Mutating a minibinder against an Acidobacteriota RES domain protein

The target was a RES domain-containing protein from an Acidobacteriota bacterium.

Target sequence: MALPPDLPRSPLSTVVFRVVREGLDPLAKTASLKAGGRFNPPNEFGALYTSLEATSAAKEVARGLRQRGVDPDQFPEGAWWVYELGVKLEAVLDLTDADVLQKSGIAEGSLTGSDVNATRQLAAEARERGYEALLVPSAAAPRSKNLVLFLDKMSARPNVLSSRTVTLSGRAT

Starting binder sequence: MKVSKETEKELIKQAKKYLKEYKKNPKKFSSYAKIKSGEAQAYYNAKTGVLIVALDDGEVLYSKKVD

Co-folded model of the target and the binder:
């Protein structure tokens, strides 16, 4: 899939959320580099997966665990932490924008579908063109969005603003 | 890059060793133990008897009921 050369480069300054296990660096890309993700191939480059809402970030982790046959509810309290990250981006490809999708020829369903080869190729091309991040729909939280960060392309690193423990159920107790 | 099968077995063995120590003195430990070597972590749910072992990169090596 080849992206058109004239797609918008949108600035974005916002707060995003990332859920990691206790004691891990919320800015580390090592897991995505090793295993790959929907928007990065394994062993080529890492990406930092974040969500625009804290509950969405927890749901993304829980979905990934369930897909691997791991029951998220077996983790004890304190095992998972949500980090609030401030980001300042100059060049975002907003794939939640209907006009951007139309110009790109990308079907919205392909961004949350099972075929990650297409989304990986899309992301690799966007990263090579100097986009700092992709704004994409969330498969785990359909009314929410994820921001996939290419840290090596960003002019400013994310700022850790706060952290707290979180459950992966997304339910209030 | 992935850990070898031999390293995976050793990390699971170490997690089971920490579980044995937890059972001897549960008030001394929280609901999990940190596995040295490879920066893996083990989590034990005393209500369900499930032991989870996960690498620092997020990969879960083991998730089984042991009690």
């Amino acid at each position: 899939m080849a992206l058109p050369p004239d797609l918008p480069r949108s600035p974005l300054s916002t707060v995003v959320f990332r859920v990691v296990r206790e004691g891990l660096d919320p800015l580390a890309k090592t897991a995505s580099l090793k295993a790959g993700g929907r928007f990065n191939p394994p062993n080529e480059f890492g990406a930092l997966y974040t969500s625009l809402e804290a509950t969405s970030a927890a749901k993304e982790v829980a979905r990934g665990l369930r897909q691997r046959g791991v029951d998220p509810d077996q983790f004890p309290e304190g095992a998972w932490w949500v980090y609030e990250l401030g980001v300042k981006l100059e060049a975002v490809l907003d794939l939640t924008d209907a006009d951007v999708l139309q110009k790109s020829g990308i079907a919205e369903g392909s961004l949350t579908g099972s075929d990650v080869n297409a989304t990986r190729q899309l992301a690799a091309e966007a990263r090579e063109r100097g986009y700092e991040a992709l704004l994409v729909p969330s498969a785990a939280a359909p009314r929410s969005k994820n921001l996939v960060l290419f840290l090596d392309k960003m002019s400013a690193r994310p700022n850790v603003l706060s952290s707290r423990t979180v459950t992966l159920s997304g339910r209030a107790t | 890059m992935k850990v070898s099968k031999e390293t995976e077995k050793e990390l699971i063995k170490q997690a089971k060793k920490y579980l044995k120590e937890y059972k001897k003195n549960p008030k001394k430990f929280s609901s999990y133990a940190k596995i040295k070597s490879g920066e893996a972590q083990a989590y034990y749910n005393a209500k369900t008897g499930v032991l989870i072992v996960a690498l620092d990169d997020g990969e879960v090596l083991y998730s089984k009921k042991v009690d």

All structures and effects on binding described here were computed, not measured.

Trial 1 combined Ser31Tyr and Gln41Ala in the starting binder and was predicted to be neutral. Loop position 31 made no lasting contact with either side chain. In the second strand, alanine gave up glutamine's hydrogen bond to target Arg21, perhaps offset by new contacts from binder Met1 and Asn45. The starting design remained the running best.

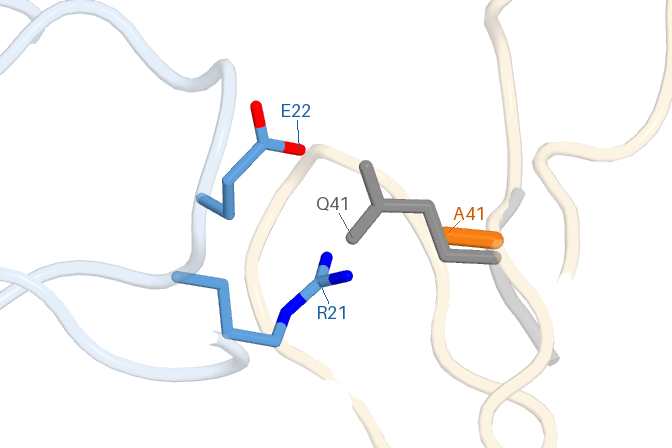
Gln41Ala near target Arg21 and Glu22, with the old side chain gray, the new one orange and target residues blue. In every panel, a dashed line is a polar contact in that particular model; a bond that most other predictions lack is treated as absent in the text.

In trial 2, Asp57Met made little difference to the calculation and was not kept. The aspartate, in a binder loop, rested against target Ala31. Methionine also reached Lys34 on the same target helix, but the broader contact brought no predicted benefit.

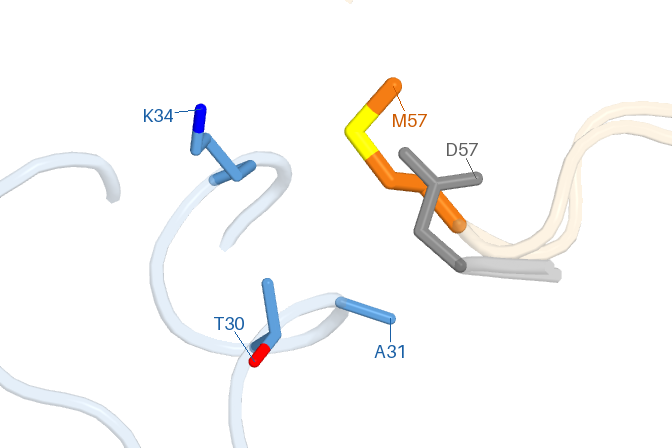
Asp57Met beside target Thr30, Ala31 and Lys34.

Trial 3 paired Gln41Glu with Thr48Ser, and the calculation strongly favored it. The negative glutamate turned a hydrogen bond with positive target Arg21 into a salt bridge. Serine, in a loop, kept threonine's hydrogen bond to target Gln74 with less packing. The binder also shifted: its Tyr43 gained a hydrogen bond to target Glu22, its Tyr32 met Phe75, and its Met1 met Lys34. Neither mutation could be credited alone, and both entered the running best.

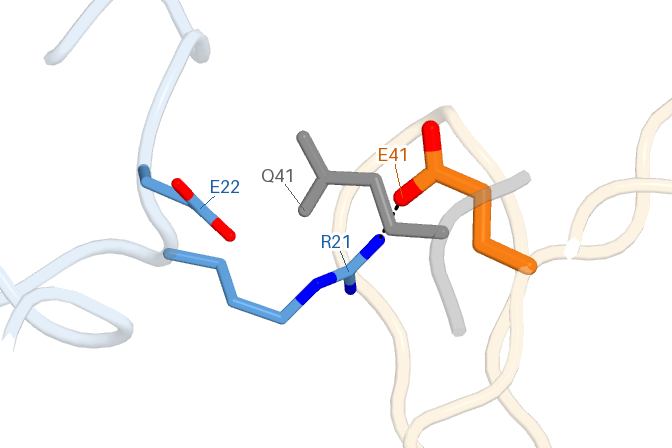
Gln41Glu near target Arg21 and Glu22.

Met1Ser and Tyr32Phe, in trial 4, were predicted to be strongly deleterious. Serine lost methionine's contact with target Lys34. In the first strand, tyrosine had lain against target Phe75 and Pro76, whereas phenylalanine, lacking only the hydroxyl, held neither. The binder moved, breaking the hydrogen bonds from its Tyr43 to target Glu22 and from its Asn45 to Gln74. The pair was dropped.

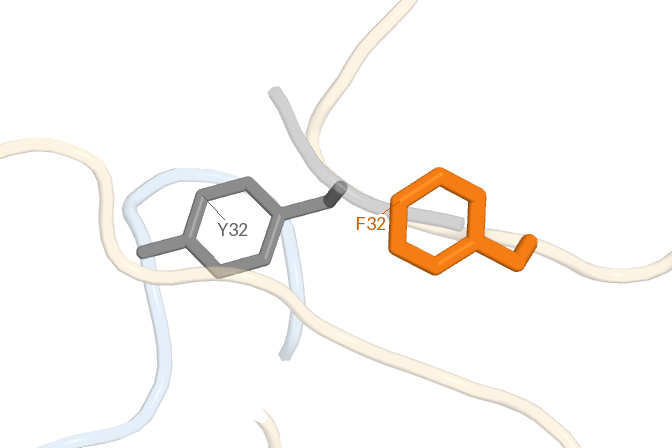
Tyr32Phe, with the old binder overlaid on the new pose and no target residue near enough to draw.

The calculation also strongly disfavored trial 5, Tyr32Leu with Val50Ser. Leucine still touched target Pro76 but not Phe75. In the third strand, serine replaced valine's packing against target Gln74 with a hydrogen bond, and binder Val60 lost target Trp80. The new polar bond may have been poor compensation for the lost nonpolar contact, and neither mutation was kept.

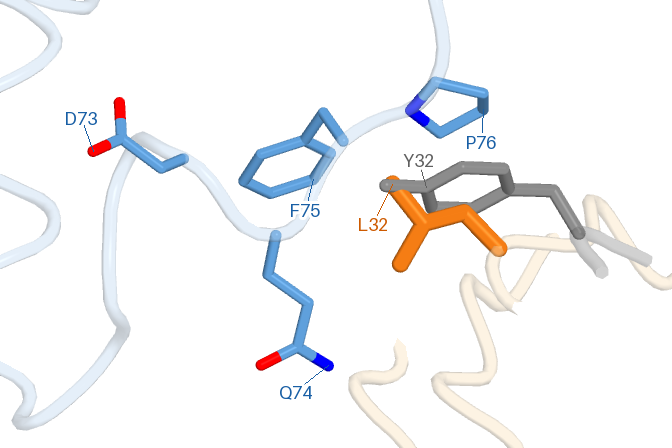
Tyr32Leu beside target Gln74, Phe75 and Pro76.

Trial 6 tested Tyr32His alone, which was predicted to be strongly deleterious and was set aside. The smaller, more polar ring left target Phe75 and Pro76 and only grazed Glu22. Binder Tyr43 lost target Glu22, Ile52 lost Val70, and the Gly58 backbone lost Arg21, so the cost may have come from loosening across the interface.

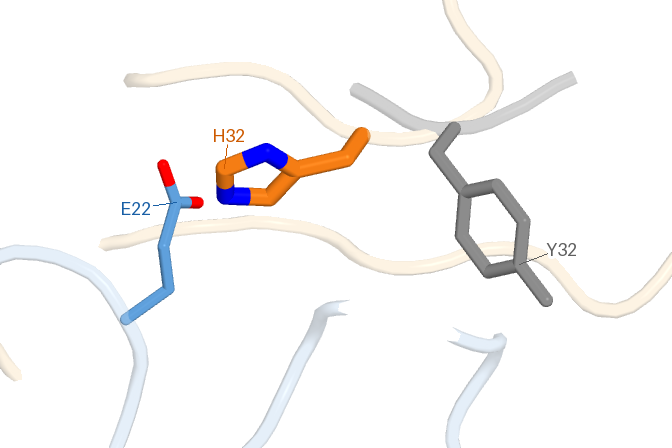
Tyr32His near target Glu22, with the old binder overlaid on the new pose.

Trial 7 brought Glu21Lys and the reversion Ser48Thr, with a neutral prediction that left the running best unchanged. Binder position 21, in the first helix, engaged the target with neither charge. Threonine kept the hydrogen bond to target Gln74 and restored some packing, suggesting that either small hydroxyl side chain suited position 48.

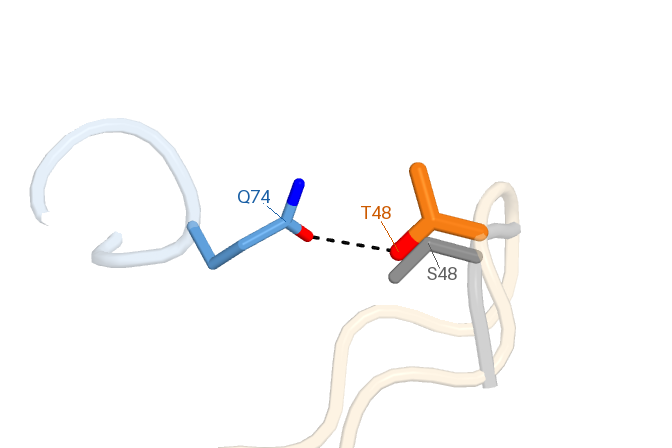
Ser48Thr beside target Gln74.

Tyr43Gln, in trial 8, was strongly disfavored by the calculation and discarded. From the second strand, tyrosine had hydrogen bonded to target Arg21 and Glu22 while lying against Arg21, Phe75, Pro76 and Ala79. Glutamine retained only Phe75 and Pro76, and other binder contacts fell away. This site probably needed both a broad ring and a polar tip.

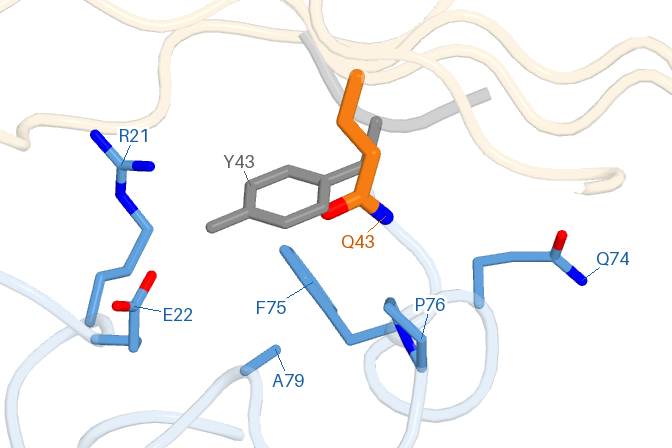
Tyr43Gln among target Arg21, Glu22, Phe75, Pro76 and Ala79.

For trial 9, Ile52Tyr, the predicted effect was strongly deleterious. Like isoleucine, tyrosine in this third-strand position contacted target Val70, Gln74 and Phe75, and it added hydrogen bonds to the backbone of that target loop. However, the binder shifted, separating its Tyr43 from target Glu22, Tyr32 from Phe75, and Met1 from Lys34. The ring was probably too bulky, and isoleucine stayed.

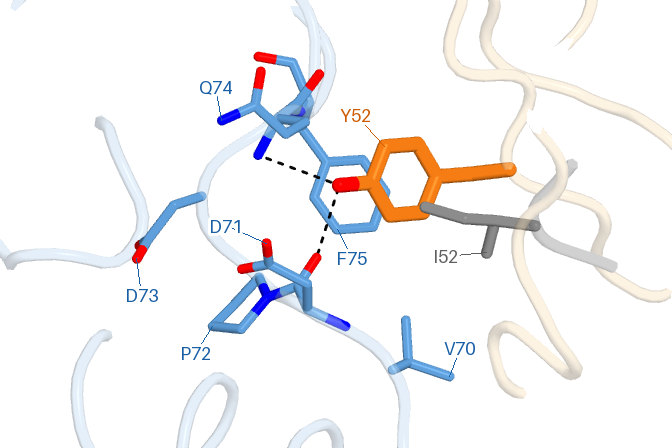
Ile52Tyr against target Val70, Asp71, Gln74 and Phe75.

Trial 10 joined Tyr32His to Asp56Lys and was strongly disfavored. In its loop, aspartate had only brushed target Arg21 and Leu24, whereas lysine rested on Leu24 and bonded to Arg21 through the backbone. Histidine, though, lost tyrosine's packing, and binder Tyr43, Ile52 and Val60 each lost contact with a target partner. The pattern resembled that of histidine alone, and the pair was not kept.

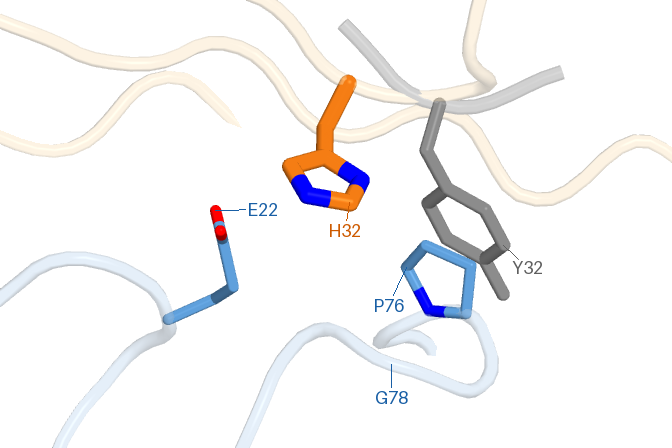
Tyr32His near target Glu22 and Pro76, with the old binder overlaid on the new pose.

In trial 11, Glu41Ser was predicted to be neutral. Serine hardly reached target Arg21, so the salt bridge disappeared, as did the binder Gly58 backbone bond to that arginine. Glutamate stayed in the running best, but its salt bridge seemed dispensable and was unlikely to explain the gain in trial 3 by itself.

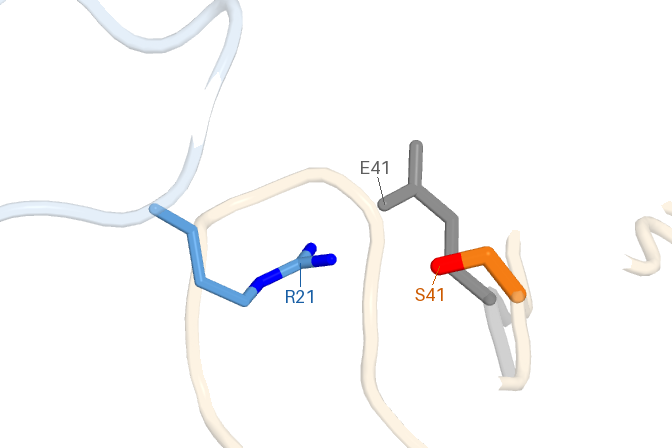
Glu41Ser near target Arg21.

The calculation favored Glu59Arg in trial 12, and it joined the running best. The loop glutamate had only skimmed the target, whereas arginine lay against target Ala31 and Lys34, a lysine that binder Met1 no longer touched. Packing by the long side chain may have outweighed the repulsion expected between neighboring positive charges.

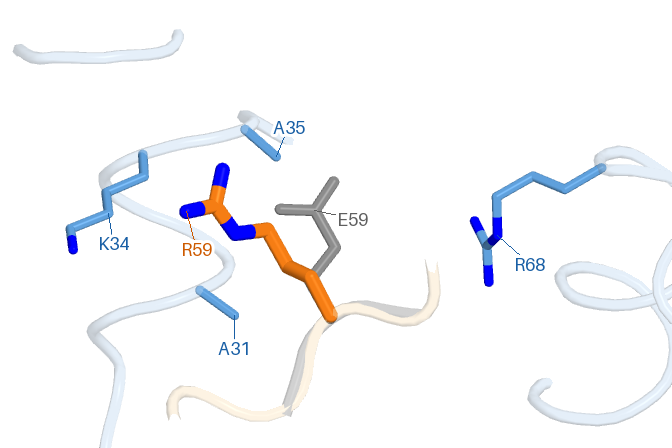
Glu59Arg near target Ala31, Lys34, Ala35 and Arg68.

Trial 13, Arg59Lys with Val60Thr, was predicted to be strongly deleterious and was dropped. Lysine touched target Ala35 instead of Ala31 and Lys34. The adjacent valine had nestled among target Leu65, Val70, Phe75 and Trp80, with a backbone hydrogen bond to Arg68, and threonine kept none of this. Binder Tyr43 and Gly58 also lost their bonds to target Arg21. A hydroxyl plausibly suited that hydrophobic patch poorly, although the mutations were not separated.

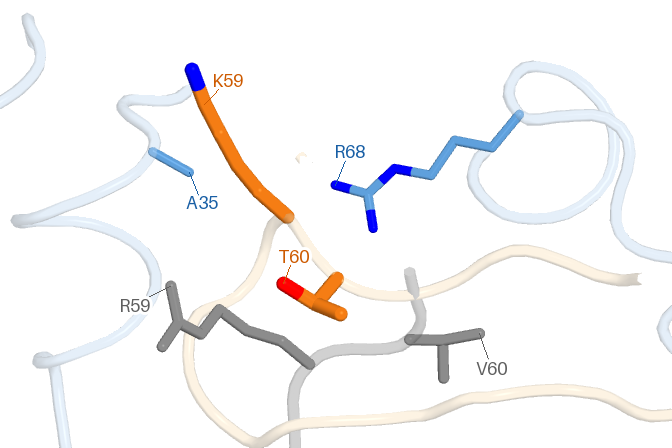
Val60Thr and Arg59Lys near target Ala35 and Arg68, with the old binder overlaid on the new pose.

Trial 14 tried Tyr32His on the running best that now carried Arg59, and the calculation strongly disfavored it. Histidine held target Pro76 but not Phe75, and binder Tyr43 again lost its hydrogen bond to target Glu22. A new contact between binder Ser63 and target Val70 apparently did not compensate, and tyrosine stayed.

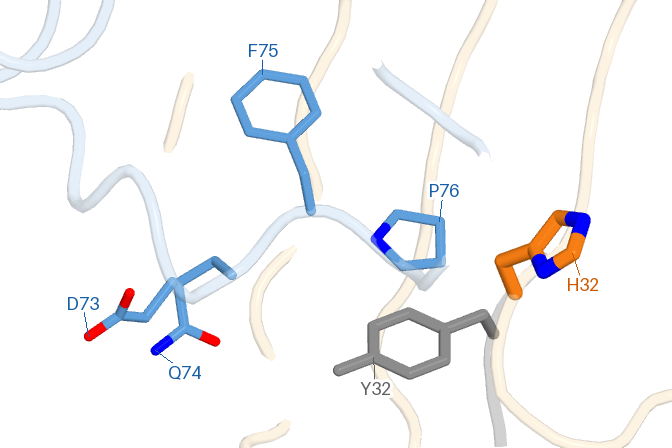
Tyr32His beside target Gln74, Phe75 and Pro76.

Ala54Glu, in trial 15, gave a strongly deleterious prediction and was discarded. The third-strand alanine had scarcely touched target Arg21, while glutamate formed a salt bridge with it. Yet Arg21 lost its hydrogen bonds to binder Tyr43 and the backbones of Leu55 and Gly58, and ended up near the binder's own positive Lys34. The glutamate seemingly drew the arginine out of a better arrangement.

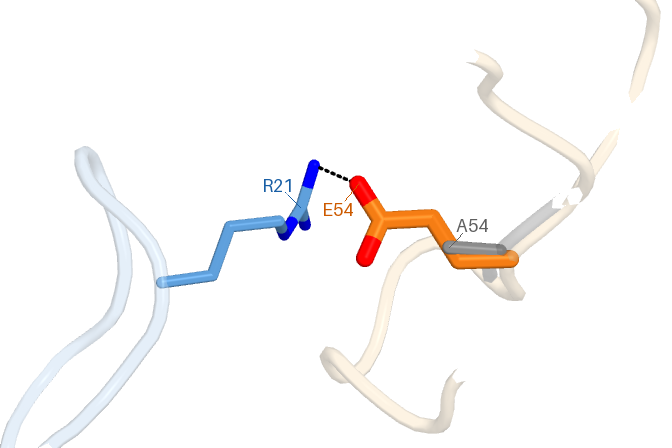
Ala54Glu beside target Arg21.

Trial 16 combined Tyr32His with Lys64Ile and was predicted to be beneficial, so both entered the running best. Histidine again held Pro76 without Phe75, but this time the bond from binder Tyr43 to target Glu22 survived. Comparison with trial 14 pointed to Lys64Ile as the difference, although neither residue at this fourth-strand position made a lasting target contact. Isoleucine suits strands and may have steadied the binder's sheet, but the contacts did not explain the gain.

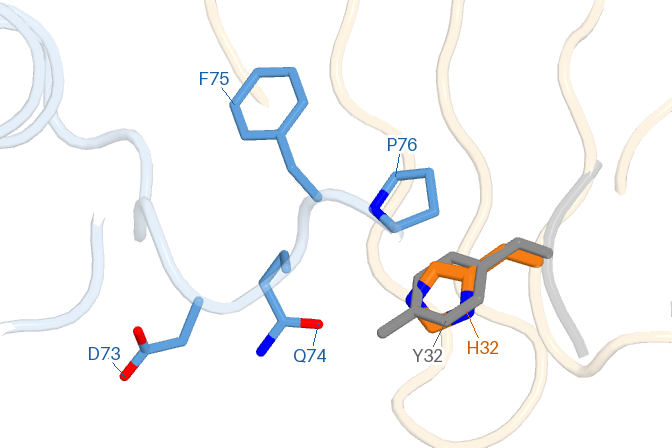
Tyr32His near target Gln74, Phe75 and Pro76.

In trial 17, Ile52Val with Leu61Arg was strongly disfavored by the calculation. The shorter valine kept target Val70 and Phe75 but lost Gln74, even as binder His32 gained a bond to the Gln74 backbone. Fourth-strand position 61 only grazed target Arg68 with either residue. Reduced packing or the added positive charge could have been responsible, and neither mutation was kept.

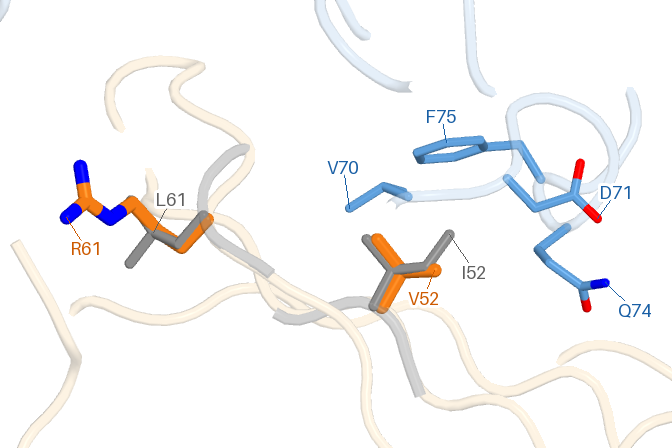
Ile52Val and Leu61Arg, shown with target Val70, Gln74 and Phe75.

The best design overall came from trial 16 and carried Tyr32His, Gln41Glu, Thr48Ser, Glu59Arg and Lys64Ile. The calculation strongly favored it over the start and modelled its interface with confidence.

Final binder sequence: MKVSKETEKELIKQAKKYLKEYKKNPKKFSSHAKIKSGEAEAYYNAKSGVLIVALDDGRVLYSIKVD

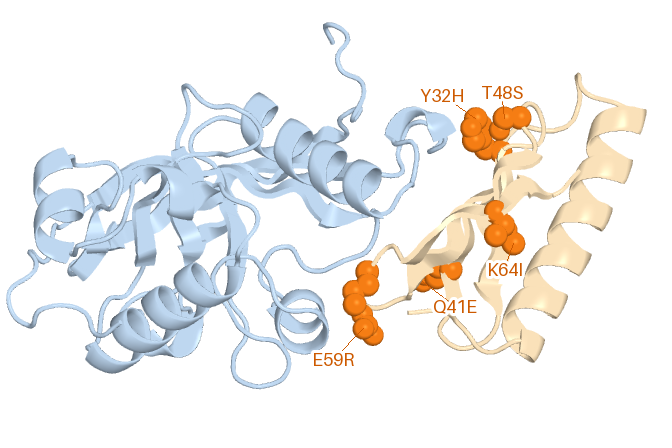
The final complex, with the target pale blue, the binder pale orange and the mutated side chains as orange spheres.

Against this target, the predictions favored tyrosine at binder position 43, bridging target Arg21 and Glu22 while covering Phe75 and Pro76. They favored aliphatic residues along the target surface from Leu65 to Trp80, namely binder Val50, Ile52 and Val60, with Asn45 and a small hydroxyl residue at 48 bonding to target Gln74. Arginine was preferred to glutamate at 59, against the target helix. Position 32 suited tyrosine, with histidine succeeding only alongside Ile64, while position 41 was permissive.

The predictions argued against extra bulk at 52, an acid in place of the small Ala54 and, less certainly, polar residues at 50 or 60. Above all, they favored preserving the hydrogen bonds around target Arg21 and Glu22, since new local bonds did not pay when that network was disturbed.